Student: The target is a transcriptional regulator from Staphylococcaceae, possibly a single domain of it, and the binder is an antibody Fv.

Target sequence: MNTQFSVSIHILTLLATEKEPVSSQYIADSINSNATLVRKICRYLRDGHYIQSSQGISGYSLSSSANEIHLGDLYQLIFSETMHFAKIHKDTNQHCHVGKNISHALDEIYSEVDTTIINKLNTYTIQSVIDHF

Starting heavy and light variable domains: VH: QITLKESGPTLVKPTQTLTLTCTFSGFSLSEVRVVVSWIRQPPGKALEWLALILHRDRTKNNPSLKSRLTVTKDTSKNQVVLTMTNMDPVDTATYYCAREEFGENLLYWGQGTLVTVSS VL: DIQMTQSPSSLSTSVGDRVTITCRASQGISDDLAWYQQKPGKAPKLLIYEASSLQSGVASRFSGSGSGTDFTFTISSLQPEDVATYFCQQTLVLPTTFGQGTKLEIK

Modelled complex:
Amino acid sequence: MNTQFSVSIHILTLLATEKEPVSSQYIADSINSNATLVRKICRYLRDGHYIQSSQGISGYSLSSSANEIHLGDLYQLIFSETMHFAKIHKDTNQHCHVGKNISHALDEIYSEVDTTIINKLNTYTIQSVIDHF
Amino acid sequence: QITLKESGPTLVKPTQTLTLTCTFSGFSLSEVRVVVSWIRQPPGKALEWLALILHRDRTKNNPSLKSRLTVTKDTSKNQVVLTMTNMDPVDTATYYCAREEFGENLLYWGQGTLVTVSS
Amino acid sequence: DIQMTQSPSSLSTSVGDRVTITCRASQGISDDLAWYQQKPGKAPKLLIYEASSLQSGVASRFSGSGSGTDFTFTISSLQPEDVATYFCQQTLVLPTTFGQGTKLEIK
């Protein structure tokens, strides 16, 4: 189970609703987690140019509008392109016709499902999350 | 294997528009983690960041050059294009395209192309 | 914009010597600083990121330290292949900005 996606949404939503830069400690308190996880997720978000650091005082602000941050894009940013929505078992019996071929077949099928998930998530933005409050 | 290569004219007259193309392989511009930057280096001087392009055609330009720069992409050709208007002799530099790895750290660079602007 | 100032502008020293180059930011940049090596006619090569983290495949004689505004780059024992220009980059905010470089030569 990977909560990094939901934590990333939480951070961006927090920054979207605050008028001033938000410290990493305030973020950690809001998600009820430690600063190490916050730093890791904020690194991904900076790499995607969704957030920026403030000068002088440690803190973050958005560098994109909440209605321009699509959840499907965020999903892809947090997870590698090679990760599927679900795990495929590996190291199958190569002497079995099914065991030999199953990983490749599921890789193709799961790739189509991954695309559907991303496309659906991209119908939502950080502003959409705020609107559900 | 990730590669980038710049192409375009090596000589441009003052007031003309420069168009440089960065052709790449080993990644796709549709990937949300991919950020391609243009950087230049005048002879004997510091590197200067010009602009970047992200997924969904998001771009950011150096404010010091603001309206002179346009960055676009052609996903079907694996290309990023820099257009820079109103060239001047002070714009003589080696132009690089580069890909960010994380946090604006530039890990993958093209070989660079020298553009001379002379009257 | 954040200005990056390097010292010295050039340095001539002997193989095996310890080399130290400094970089100062005009404002606090935490540890968001990178170091590059550039040989004549070549693109820059990333050596150090986050002030002190060694990029994969980079020799262990290269190191970096510092935070805030004052940063140091060190070559513990200069090798002939280390003749190049070295420069820093702040990676905190756009526009990302670079030091003017330090040209390193061997006597």

What is the site like?

Tutor: It spans helices and loops. The heavy chain meets the target's D47, H49, Y50, D73 and L77, while acidic light-chain residues face its R39, R43 and R46. Binder residues are labelled heavy or light, and numbering runs sequentially along each chain. All structures and outcomes here are computed, so experiments might show something different.

Student: Are heavy V36I, heavy E100L and light Q55L together likely to make the binder stickier?

Tutor: No, it is predicted to be far less sticky. In the start, heavy E100 hydrogen-bonds to target H49, while heavy V36 and light Q55 have no consistent contact with the target. The variant cannot be placed reliably, and no single change can be blamed. The start remains the current lead.

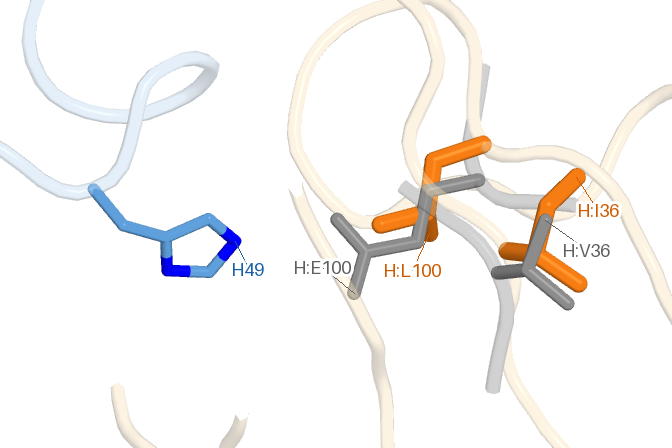
Heavy E100L and V36I are shown with target H49, with old side chains gray, new ones orange and target residues blue. The close-ups each come from a single predicted structure, whose polar contacts are dashed; the text goes by what most predictions agree on, which may be fewer bonds.

Student: Is the binder worse than the current lead after heavy R56S?

Tutor: Yes, its predicted binding is far worse. Heavy R56 lies against target H70 and D73, forms a salt bridge with D73 and hydrogen-bonds to N122. With serine, no dependable binding arrangement emerges. A short, neutral side chain probably cannot replace arginine's reach and charge.

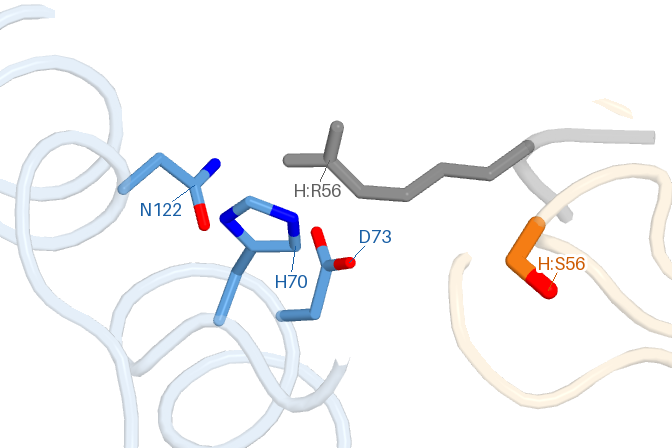
Heavy R56S is overlaid on the earlier design's pose, with target H70, D73 and N122.

Student: Would heavy L52V tighten or loosen the grip?

Tutor: Loosen it greatly, in the prediction. Heavy L52 only grazes target H49, yet the valine variant has no trustworthy pose. That slight contact does not explain so large a loss. Perhaps valine, shorter and branched nearer the backbone, supports the heavy CDR-H2 loop less well.

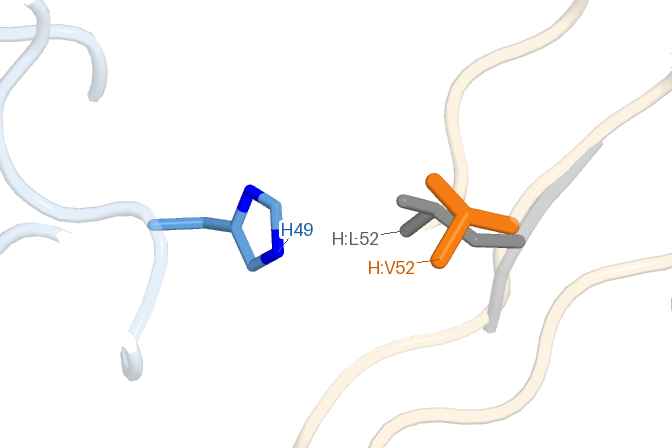
Heavy L52V is overlaid on the earlier design's pose, with target H49.

Student: Is the heavy T59K variant a stronger binder?

Tutor: Yes, it is predicted to be stronger, and it becomes the current lead. Neither threonine nor lysine keeps a contact with the target at this CDR-H2 position, so the contacts leave the gain unexplained.

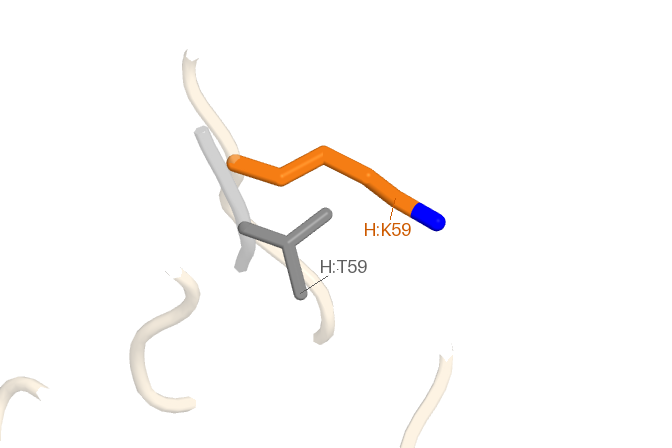
Heavy T59K is shown, with no target residue close enough to draw.

Student: Would I regret ordering heavy R58N with light D32K and light T91V, binding-wise?

Tutor: Probably; modelled binding gets far worse. In the current lead, heavy R58 hydrogen-bonds to target S64 and the backbone of G48 and H49, and rests on Y50. Light D32 forms salt bridges with target R43 and R46, and the backbone of light T91 hydrogen-bonds to R46.

The variant's placement is uncertain. Asparagine has less reach, and lysine would put a positive charge beside two arginines. Either could hurt, but the three changes cannot be separated.

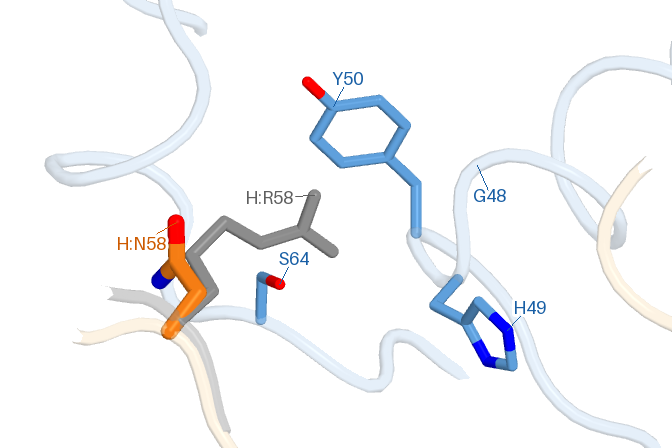
Heavy R58N is overlaid on the earlier design's pose, with target G48, H49, Y50 and S64.

Student: Would heavy H55G likely compromise the hold on the target?

Tutor: Yes, the expected hold is much weaker. Heavy H55 sits against target D73, and with glycine the complex has no convincing arrangement. Besides removing that contact, glycine may make the backbone too flexible next to heavy R56.

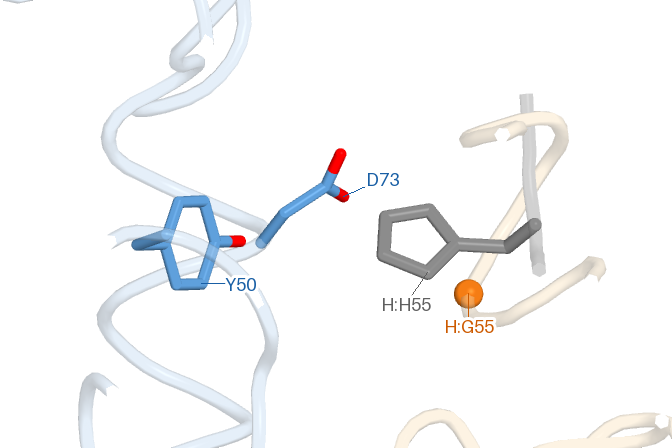
Heavy H55G is shown with target Y50 and D73.

Student: Is heavy E104F likely to make the binder stickier?

Tutor: No, predicted binding is essentially unchanged. This CDR-H3 glutamate just brushes target H49, whereas phenylalanine packs against it. Meanwhile, light T91 loses its backbone hydrogen bond to target R46. The two effects may offset each other, and the change is not kept.

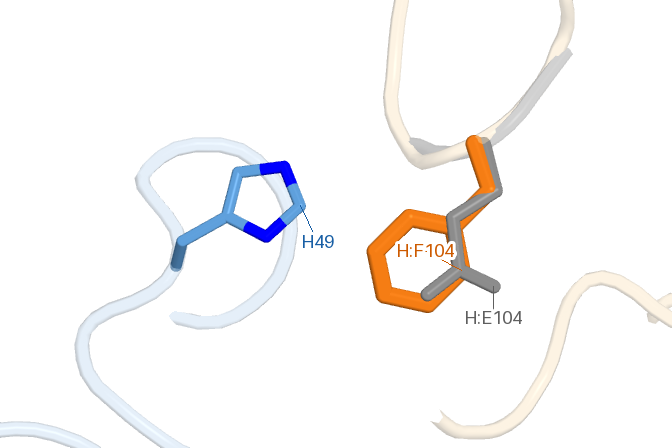
Heavy E104F is shown with target H49.

Student: Is the binder worse than the current lead after light D32Y?

Tutor: No, it is computed to bind about the same. This CDR-L1 aspartate forms salt bridges with target R43 and R46; tyrosine lies against both and hydrogen-bonds to R46. Aromatic rings pair well with arginine's flat, charged end, which may make up for the lost salt bridges. The current lead keeps aspartate.

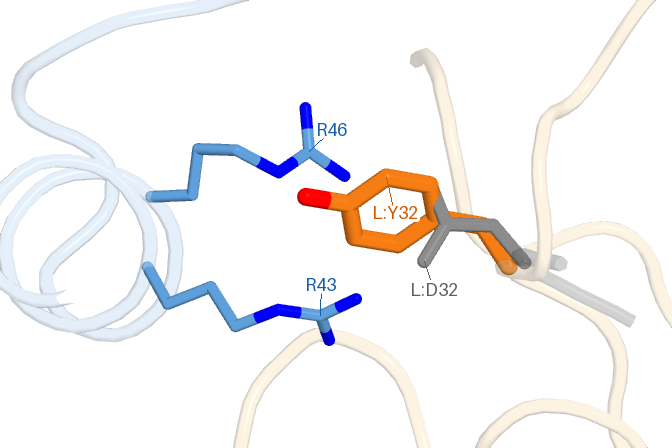
Light D32Y is shown with target R43 and R46.

Student: Would heavy R56T tighten or loosen the grip?

Tutor: It is predicted to loosen it sharply. In the current lead, heavy R56 presses against target H70 and D73 and pairs with the charge of D73. Threonine, like serine, yields no reliable pose, suggesting that a small hydroxyl side chain is a poor substitute for a long, positive one here.

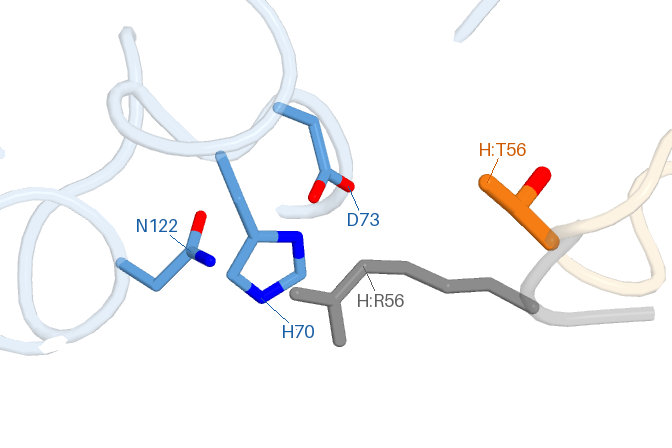
Heavy R56T is overlaid on the earlier design's pose, with target H70, D73 and N122.

Student: Is the heavy E100P variant a stronger binder?

Tutor: No, it is expected to bind about as well, and it is not carried forward. Glutamate's hydrogen bond to target H49 disappears, and proline makes no lasting contact. Elsewhere, heavy L52 settles against H49 and light D1 gains a backbone hydrogen bond to target Q55, while heavy H55 loses its packing on target D73. The glutamate's bond therefore seems dispensable.

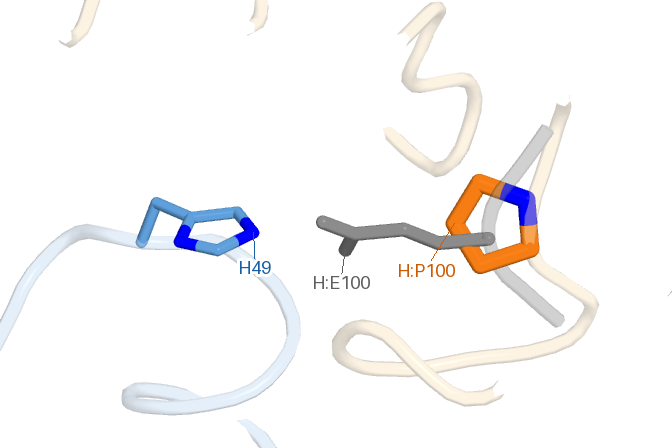
Heavy E100P is shown with target H49.

Student: Is heavy N105G something I'd regret ordering, binding-wise?

Tutor: No, predicted binding improves greatly, and this variant becomes the current lead. Neither residue at this CDR-H3 position steadily touches the target, but contacts shift elsewhere. Heavy F102 now packs against target L77, heavy L52 meets target H49, and heavy K60 hydrogen-bonds to target S63. The hydrogen bonds from heavy E100 to target H49 and from light T91 to target R46 are lost.

Glycine allows backbone shapes that other residues resist, so it may let the loop seat heavy F102 better.

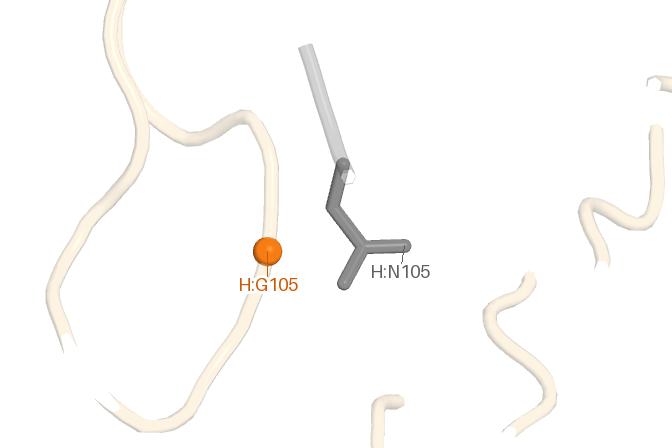
Heavy N105G is shown, with no target residue near enough to draw.

Student: Would light V93Q likely compromise the hold?

Tutor: Unlikely; the modelled hold stays about the same. This CDR-L3 valine rests on target S53 and S54, whereas glutamine only skims them and Q55. Light D1 and I2 lose their contacts with target Q55, and light Q27 loses its hydrogen bond to the backbone of target G56. These contacts may contribute little. Valine stays.

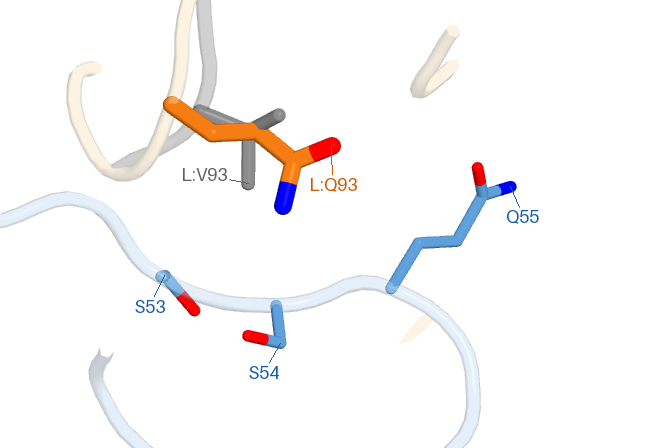
Light V93Q is shown with target S53, S54 and Q55.

Student: Are heavy L54A, K60S and E100L together likely to make the binder stickier?

Tutor: Yes, it is predicted to be stickier, and all three enter the current lead. Heavy L54 packs against target H49, while alanine only grazes G48 and H49. Heavy K60 hydrogen-bonds to target S63, including its backbone, while serine just brushes H49. Heavy E100 sits near the like charge of target D47, while leucine packs against that residue.

Elsewhere, heavy R33 gains packing on target Y44. Heavy R58 gains packing on target H49 and trades its hydrogen bond to S64 for one to Y50, and heavy V35 stops packing on H49.

Relieving charge repulsion could help, as could making room with smaller side chains, but no change earns the credit alone. Heavy E100L also appears in the first variant, which fares far worse, so its setting seems to matter.

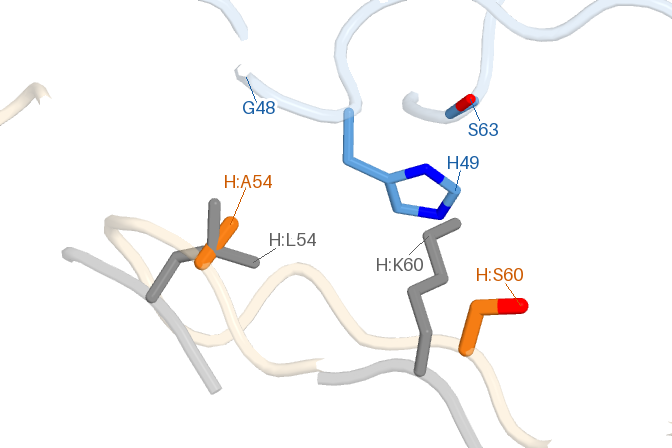
Heavy L54A and K60S are shown with target G48, H49 and S63.

Student: Is the binder worse than the current lead after heavy F102G?

Tutor: Yes, it is computed to bind far worse. The phenylalanine nestles against target Y44, D47, G48 and L77, while glycine scarcely reaches Y44 and D47. Heavy R33 loses its packing on target Y44 but gains a hydrogen bond to the backbone of F79, and heavy V35 meets target G48. Those gains apparently cannot replace a ring that fills this patch, so phenylalanine stays.

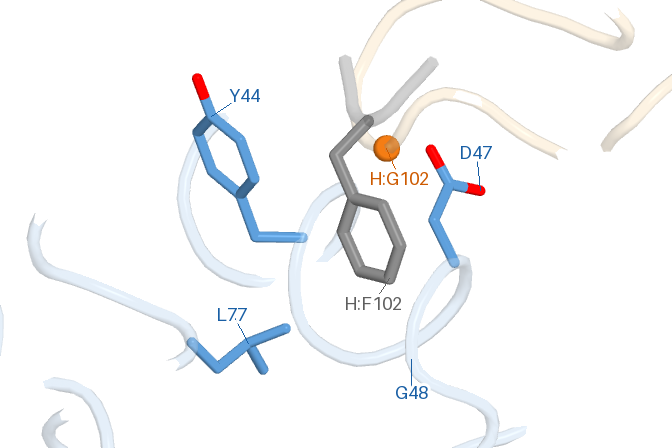
Heavy F102G is shown with target Y44, D47, G48 and L77.

Student: Which design comes out best overall?

Tutor: The one carrying heavy L54A, T59K, K60S, E100L and N105G, with the light chain unchanged. It is predicted to bind far better than the start, and its interface is modelled with confidence.

Its sequence: VH: QITLKESGPTLVKPTQTLTLTCTFSGFSLSEVRVVVSWIRQPPGKALEWLALIAHRDRKSNNPSLKSRLTVTKDTSKNQVVLTMTNMDPVDTATYYCARLEFGEGLLYWGQGTLVTVSS VL: DIQMTQSPSSLSTSVGDRVTITCRASQGISDDLAWYQQKPGKAPKLLIYEASSLQSGVASRFSGSGSGTDFTFTISSLQPEDVATYFCQQTLVLPTTFGQGTKLEIK

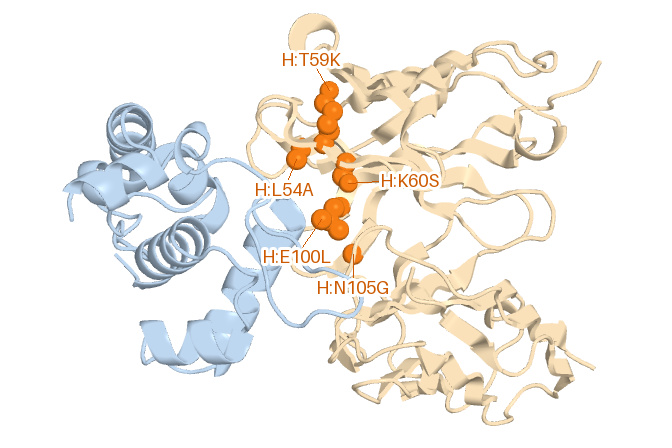
The whole final complex is shown with the target pale blue, the binder pale orange and the side chains that differ from the start as orange spheres.

Student: So what does this target want from a binder?

Tutor: The predictions favor a long, positive side chain at heavy 56, against target H70 and D73, and a bulky ring at heavy 102, against target Y44, D47, G48 and L77. Heavy R33 and R58 add packing and hydrogen bonds to the target's backbone, though neither is changed alone. Facing target R43 and R46, light 32 can be aspartate or tyrosine, with light E50 adding a salt bridge to R43.

They also favor glycine at heavy 105 and lysine at heavy 59, despite their lack of steady contact, and small residues at heavy 54 and 60 combined with leucine at heavy 100. Heavy 104 and light 93 tolerate the changes tried.

They argue against serine or threonine at heavy 56, glycine at heavy 55 or 102, and valine in place of heavy L52. A positive charge at light 32 also looks risky, although that evidence comes only from a combined change.